The target is a two-component system response regulator from a Thermoplasmatota archaeon, possibly just one domain of the full protein.

Target sequence: MKKIIAVDDELDLLFTIKKVIEYSNDDYKVTTIDSGKKLFQQLKKETPDLILLDIMMPVENGWEIHKKIKSTPEWSRIPIIFISSVVDDTSKRTAREMGDDYLEKPFTFDDLNTKIKNVLNKIK

The site is a helical surface and an adjoining loop. The binder is a nanobody of 116 residues, numbered sequentially along the chain rather than by an antibody scheme.

Starting nanobody: QVQLVESGGGLVQPRGSLRLSCAASGFTDNPLVMSWYRQAPGKEREMVSTIFKLINGTNYSDSVKGRFTISRDNAKNTVYLHMNSLKPEDTAVYYCNAMTPDIDPWGQGTQVTVSS

Backbone model:
């Protein structure tokens, strides 16, 4: 079973992401989280195989969360796919330089699942 | 209070076509996920197709890819399943399902029978 955490403050989108992923593969389980605080509480309990991380969130944005994860040895190897409504070349280069991936909103069922499959297959 | 009403089932010849409809009512907002499932006699209910509100795209089981098309009319709050190139193995009761964070209702089903 592959464990995926999806982090976004838009609750309806989180619900949709969970369904899209779990419909594509019975071996995937998605935990939905709507804040950085709850994310770090969850990471202390259990390390996922992948984090889907929205950039534009209130209080603590996805870039800030990403830095905290990568600076923590226990979590620094967790692959991250960023999700954003606005994508510029600088943001894409920043994500790739850190060894992570990027998915632009709006995305399709196929785009999301292909990204996830590619990332999870690389960590075999 | 919420309702899903399927229609459009019937008896059809092999390689024929049908369009199923699922009218949704009583929802505060349009459902985030709408799906067609089917259950043949003596078999478990299986997913046929799914359409999403907030993302682009649809999902199909391998057995119906290229033959069935799911679509949505948001103004009528209705989901359609366009079935082409029908085969005897498509014979089943077809159910509409809608999902929101709070509830996951089902319709009563509509019978599709493909005979030789």
């Amino acid at each position: 079973m592959k464990k995926i955490i999806a982090v976004d403050d838009e609750l309806d989108l989180l619900f949709t992401i969970k369904k899209v992923i779990e419909y594509s593969n019975d071996d995937y389980k998605v935990t939905t989280i709507d804040s950085g605080k709850k994310l770090f509480q969850q990471l202390k309990k259990e390390t996922p195989d992948l984090i889907l991380l929205d950039i534009m969130m209130p209080v603590e944005n996805g870039w800030e969360i990403h830095k905290k994860i990568k600076s923590t040895p226990e979590w620094s190897r967790i692959p991250i796919i960023f999700i954003s409504s606005v994508v510029d070349d600088t943001s894409k280069r920043t994500a790739r330089e850190m060894g992570d991936d990027y998915l632009e909103k709006p995305f399709t069922f196929d785009d999301l699942n292909t990204k996830i499959k590619n990332v999870l297959n690389k960590i075999k | 209070q919420v309702q899903l009403v399927e229609s459009g089932g019937g008896l059809v010849q092999p390689r024929g076509s049908l369009r199923l409809s699922c009218a949704a009512s009583g929802f505060t907002d349009n459902p985030l996920v709408m799906s067609w499932y089917r259950q043949a006699p003596g078999k478990e209910r299986e997913m046929v197709s799914t359409i999403f509100k907030l993302i682009n795209g649809t999902n199909y089981s391998d057995s119906v890819k290229g033959r069935f098309t799911i679509s949505r009319d948001n103004a009528k709050n209705t989901v359609y399943l366009h079935m082409n190139s029908l085969k005897p193995e498509d014979t089943a009761v077809y159910y509409c399902n809608a999902m929101t964070p709070d509830i996951d209702p089902w319709g009563q089903g509509t019978q599709v029978t493909v005979s030789s």

The target's helical part contributes Asp12, Leu13, Phe15, Thr16, Ile17, Lys19, Val20, Tyr23 and Phe109, and its loop contributes Phe107 and Thr108. Each step makes one swap in the running best and is compared with it. None of these nanobodies has been made or assayed, so every structure and outcome is a prediction.

What happens when the swap L54G removes a side chain from the nanobody's CDR2 loop? The prediction shows a large loss. Leu54 rests against the target's Asp12 and Leu13, whereas the glycine variant has no reliable modelled pose. Glycine gives up that nonpolar surface and makes the backbone more flexible, and either change could be responsible.

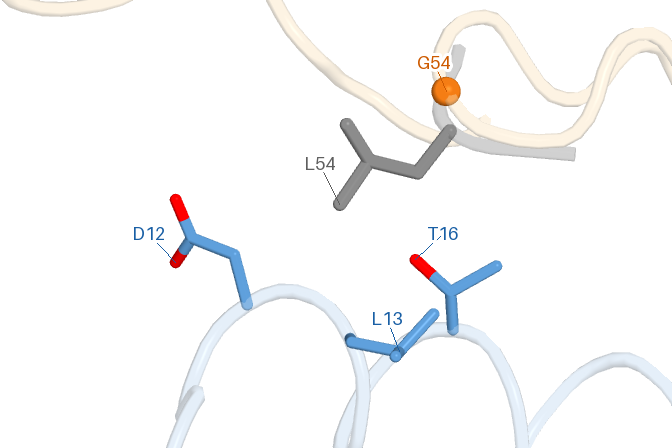
L54G is laid onto the earlier design's pose near target Asp12, Leu13 and Thr16, with the old side chain gray, the new one orange and the target's residues blue. The close-ups each come from a single predicted structure, whose polar contacts are dashed; the discussion ignores those that don't recur across predictions.

How does proline fare at the same position, in L54P? It comes out far behind in the prediction, with no dependable placement on the target. Proline is nonpolar, but its ring folds back onto the backbone. It probably cannot reach target Asp12 and Leu13 as leucine does, and it may also bend the loop.

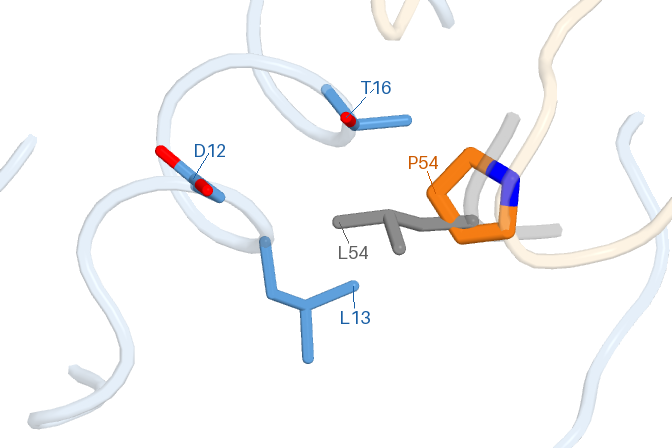
L54P is overlaid on the earlier pose beside target Asp12, Leu13 and Thr16.

What does I55K do, one residue along CDR2? It is predicted to destabilize the complex severely. Ile55 lies against the target's Thr16, Val20, Phe107 and Phe109, a largely nonpolar group. The lysine variant cannot be placed with confidence, plausibly because a long, charged side chain is costly to bury there.

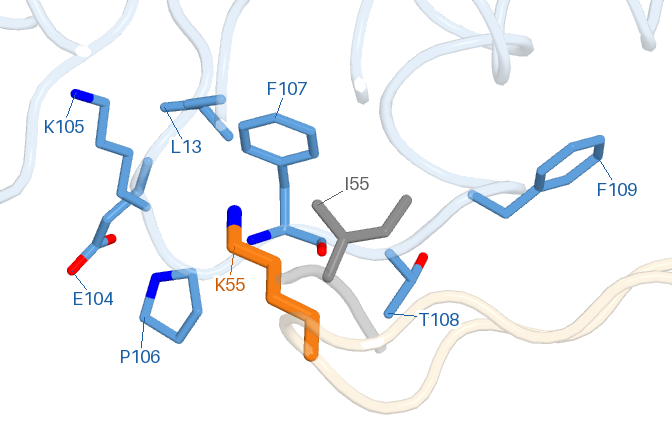
I55K is set on the earlier pose near target Leu13 and the stretch from Glu104 to Phe109.

What is the effect of T100D, in CDR3? This swap is a predicted gain and becomes part of the running best. Threonine only grazes the target's Phe15, and aspartate does the same, so the contacts do not explain the result. The added negative charge might act at a distance or alter the loop's shape.

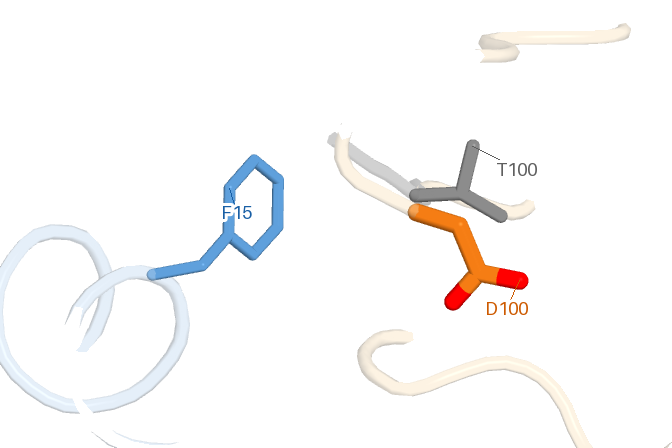
T100D is shown beside target Phe15.

How does L32Y, in CDR1, compare with the new running best? It is far inferior by the score. Leu32 sits against target Asp12 and Phe15, and with tyrosine no convincing pose emerges. The larger, stiffer ring may be hard to accommodate where leucine fits.

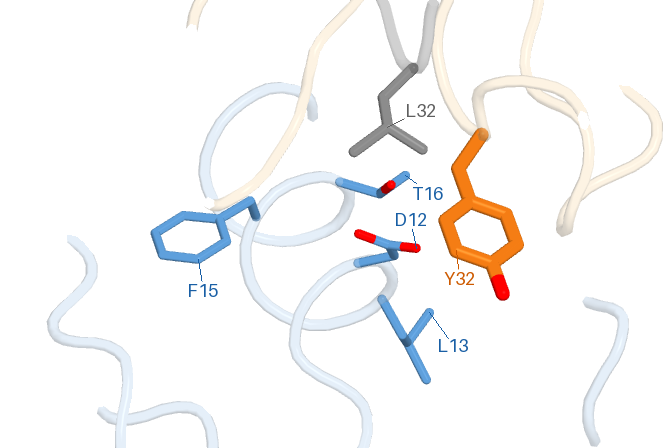
L32Y appears with target Asp12, Leu13, Phe15 and Thr16.

What follows from giving CDR2 an extra side chain with G57N? It is expected to hurt badly. Gly57 just brushes the target's Phe109, and the asparagine variant has no trustworthy pose. There may be little room here, or the loop may need a backbone shape that glycine adopts most easily.

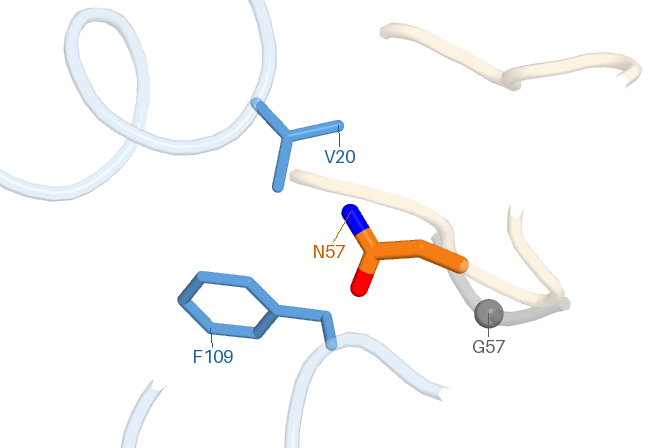
G57N is drawn near target Val20 and Phe109.

What about T50Y, at the start of CDR2? The result is a large predicted loss. The nanobody's Thr50 lies against target Tyr23, while the variant's position on the target is uncertain. Two aromatic rings can stack well, but here a tyrosine probably needs more space than the compact threonine leaves.

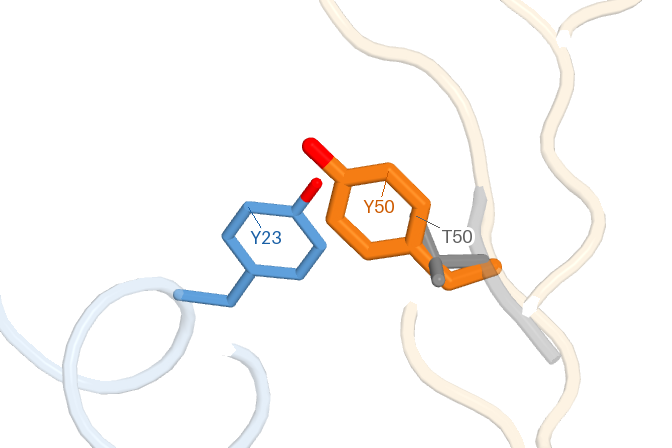
T50Y is superimposed on the earlier pose next to target Tyr23.

How does an acidic residue do at position 54, in L54D? It falls far behind in the prediction. In the running best, Leu54 contacts the target's Asp12, and the aspartate variant yields no credible pose. The swap trades a nonpolar side chain for a negative charge beside another negative charge, so repulsion is a likely contributor.

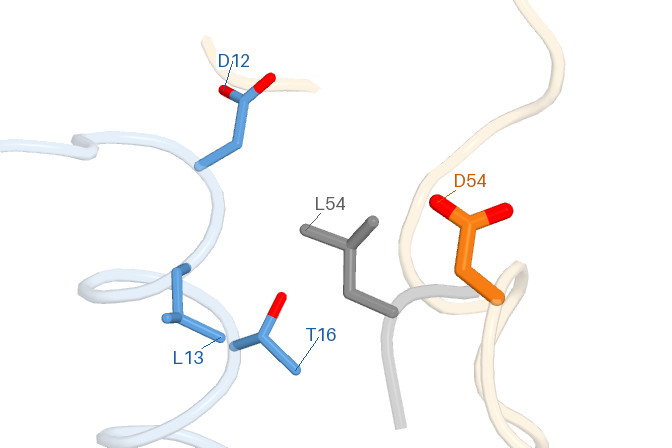
L54D is laid onto the earlier pose by target Asp12, Leu13 and Thr16.

And an aromatic residue there, in L54Y? This is predicted to destabilize the complex greatly. Leucine's contact with target Asp12 again gives way to an uncertain pose. Since glycine, proline, aspartate and tyrosine all fare poorly, the position seems to need leucine's particular size and shape as well as its nonpolar character.

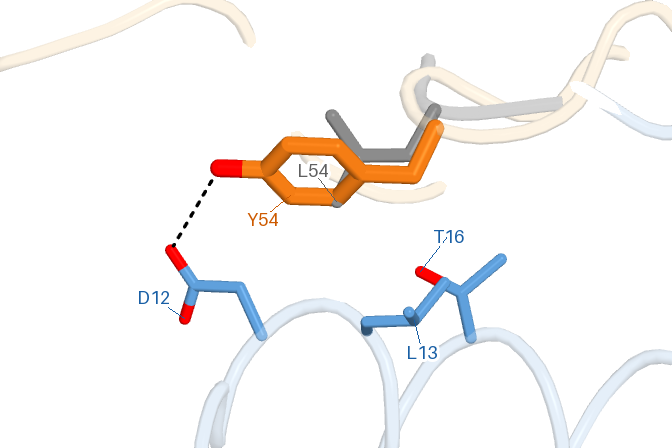
L54Y is shown with target Asp12, Leu13 and Thr16.

What does N56P do in the middle of CDR2? It comes out far ahead in the prediction and is carried forward. Like the asparagine, the proline rests on target Thr108 and forms a backbone-to-backbone hydrogen bond with Phe109, so this residue's contacts do not account for the gain. Proline has no amide hydrogen to donate, but its carbonyl can still accept a hydrogen bond. Its ring may hold the loop in a shape that already suits the target.

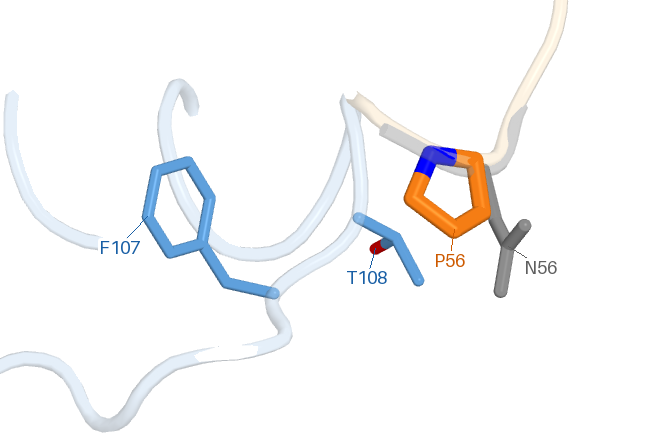
N56P appears beside target Phe107 and Thr108.

What happens when I55A shortens the neighboring side chain? The variant is far inferior by the score. Ile55 now touches the target's Leu13, Thr16, Ile17, Val20, Phe107 and Thr108, whereas the alanine variant has no reliable pose. A lone methyl group presumably leaves too much of this pocket empty.

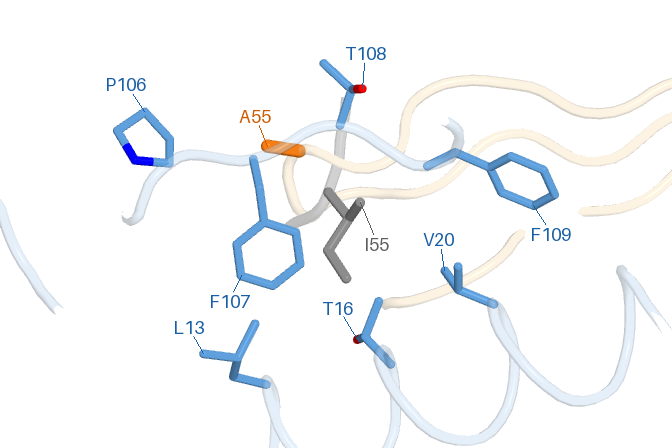
I55A is overlaid on the earlier pose among target Leu13, Thr16, Val20, Phe107 and Phe109.

How does M99E, in CDR3, change things? It is predicted to stabilize the complex and joins the running best. Methionine lies along the target's Phe15 and Lys19. Glutamate keeps both contacts and adds a salt bridge to Lys19 and a hydrogen bond to target Tyr23. The likely benefit is that its carbon chain still provides packing while its charged tip finds polar partners.

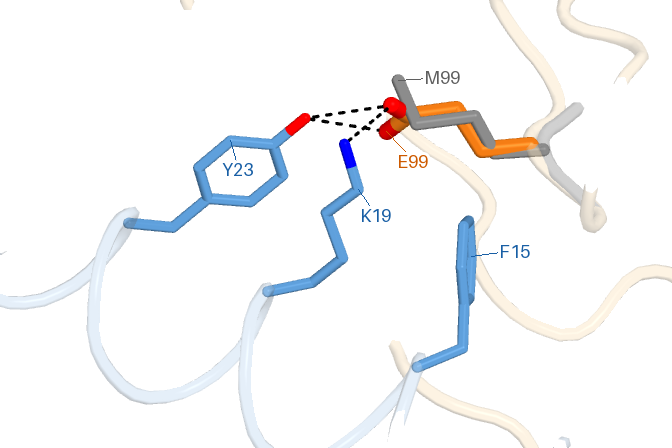
M99E is drawn with target Phe15, Lys19 and Tyr23.

What is the outcome of G57A, which adds only a methyl group to CDR2? It is a predicted loss. Alanine presses on target Phe109, which glycine only skims, and the nanobody's Leu54 gains a contact with target Thr16. However, the nanobody's framework residue Met47 loses target Tyr23, its Phe52 loses Phe109, and its Pro56 loses Thr108. Together with the asparagine result, this suggests that a side chain here disturbs how the loop sits.

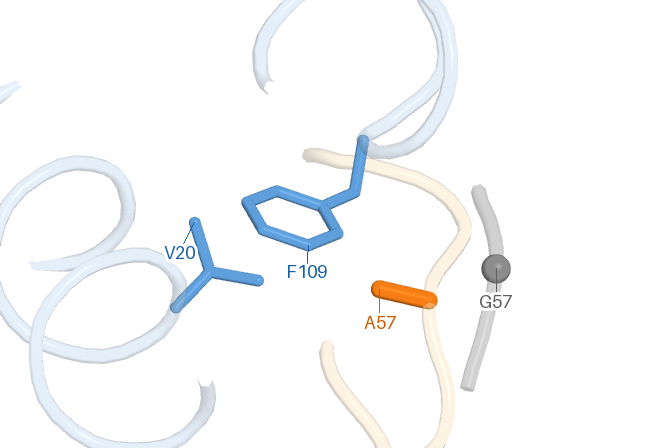
G57A is shown near target Val20 and Phe109.

How does L32Y fare now that the running best includes Pro56 and Glu99? It again comes out behind in the prediction, though less drastically. Tyrosine keeps leucine's contacts with target Asp12 and Phe15 and adds a hydrogen bond to Asp12, while the nanobody's Leu54 picks up target Thr16. Meanwhile its Met47, Phe52 and Pro56 lose touch with target Tyr23, Thr16 and Thr108, respectively. The bulky ring seems to shift the nanobody, costing more than the hydrogen bond returns.

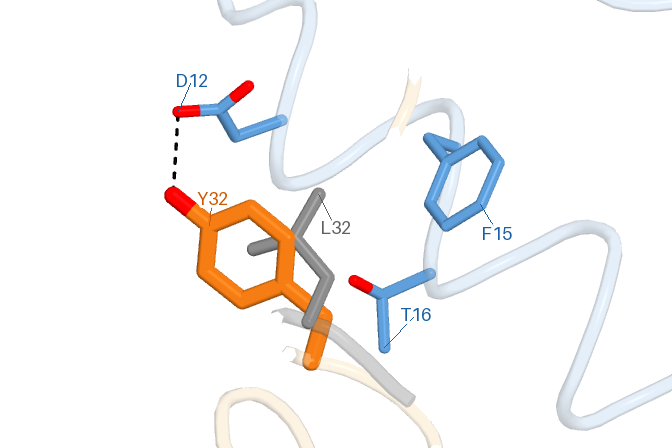
L32Y appears beside target Asp12, Phe15 and Thr16.

What does F52M do in CDR2? It is expected to hurt. The nanobody's Phe52 spans target Thr16, Lys19, Val20, Tyr23 and Phe109. Methionine reaches all of these except Tyr23, and the nanobody's Glu99 also stops packing against target Lys19. A flexible chain appears to be only a partial substitute for the broad, flat ring.

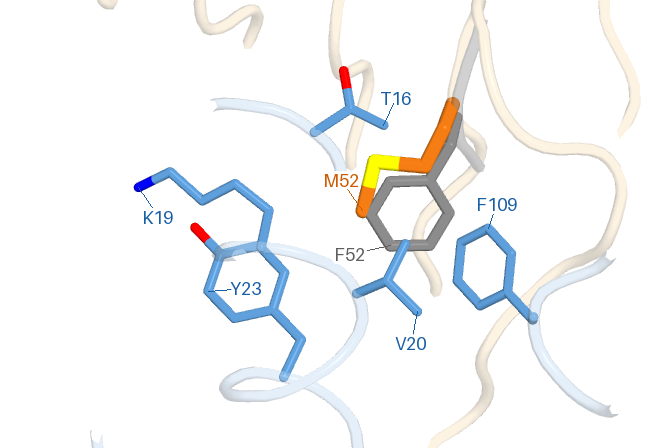
F52M is drawn among target Thr16, Lys19, Val20, Tyr23 and Phe109.

What comes of trimming one carbon with I55V? The prediction is essentially unchanged, and the running best keeps isoleucine. Valine holds on to target Thr16, Val20, Thr108 and Phe109 but no longer reaches Leu13, Ile17 or Phe107. Both residues are nonpolar and branch close to the backbone, which may be enough to fill the essential part of the pocket.

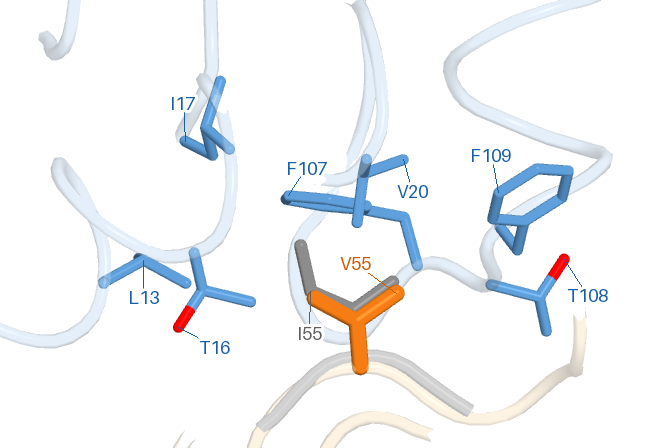
I55V is shown with target Leu13, Thr16, Ile17, Val20, Phe107, Thr108 and Phe109.

How does leucine do at position 52, in F52L? The predicted loss is large. Leucine retains target Thr16 and Phe109 but gives up Lys19, Val20 and Tyr23. The nanobody's Met47 also loses target Tyr23, and its Ile55 loses Val20. Phenylalanine, methionine and leucine rank in the order of how much of this surface they cover, which suggests that reach matters here.

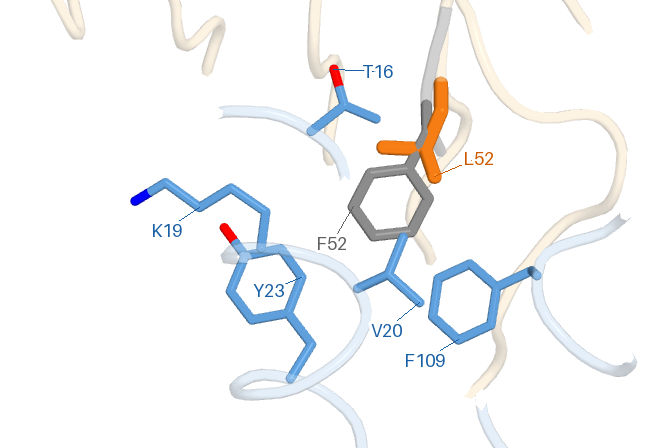
F52L appears among target Thr16, Lys19, Val20, Tyr23 and Phe109.

What happens when I55W enlarges the side chain at position 55? It comes out far behind in the prediction. Tryptophan touches target Leu13 and Phe107 and forms a hydrogen bond to the Phe107 backbone, but it loses isoleucine's contacts with Thr16, Ile17, Val20, Thr108 and Phe109. The nanobody's Phe52 parts from target Tyr23, and its Pro56 loses both Thr108 and the backbone bond to Phe109. The double ring is probably too big for the pocket and displaces the loop.

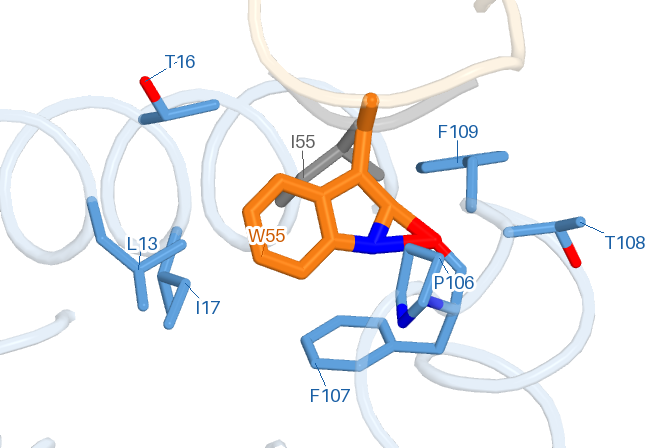
I55W is drawn with target Leu13, Thr16, Ile17 and the stretch from Pro106 to Phe109.

The best design overall carries T100D, N56P and M99E. It is far superior to the starting nanobody by the score, and its interface is modelled with confidence.

Final nanobody: QVQLVESGGGLVQPRGSLRLSCAASGFTDNPLVMSWYRQAPGKEREMVSTIFKLIPGTNYSDSVKGRFTISRDNAKNTVYLHMNSLKPEDTAVYYCNAEDPDIDPWGQGTQVTVSS

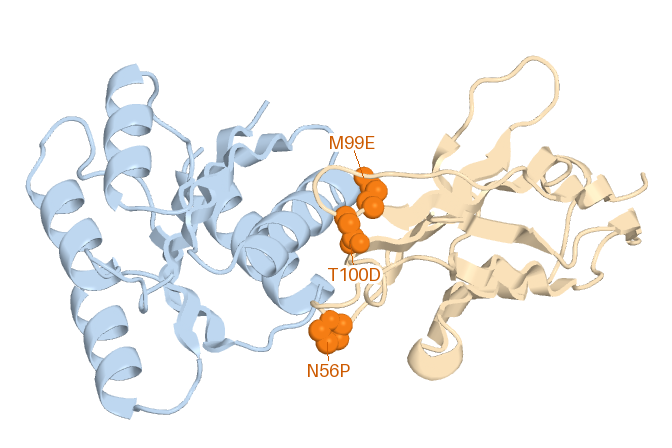
The whole final complex is shown with the target pale blue, the binder pale orange and the side chains that differ from the start as orange spheres.

For this target, the predictions favor a closely fitted, largely nonpolar CDR2. Binder position 52 does best with phenylalanine, spanning the target from Thr16 to Tyr23 and across to Phe109. Position 55 needs a medium, branched side chain, isoleucine or valine, between target Thr16, Val20 and Phe109. Around these, the predictions prefer leucine at 54, proline at 56 with its backbone bond to target Phe109, and glycine at 57.

Beside that core, they favor leucine at binder position 32 against target Asp12 and Phe15, and the compact threonine at 50 against target Tyr23. Negative charge is expected to help in CDR3, where Glu99 pairs with target Lys19 and Tyr23, and Asp100 is favored for reasons the contacts leave open.

The swaps predicted to hurt are those that put charge at binder position 54 or 55, bulky rings at 32, 50, 54 or 55, or a side chain at 57, and those that shrink 52 or 54 or cut 55 down to alanine. In these models, a new hydrogen bond comes with a gain only where the surrounding packing survives.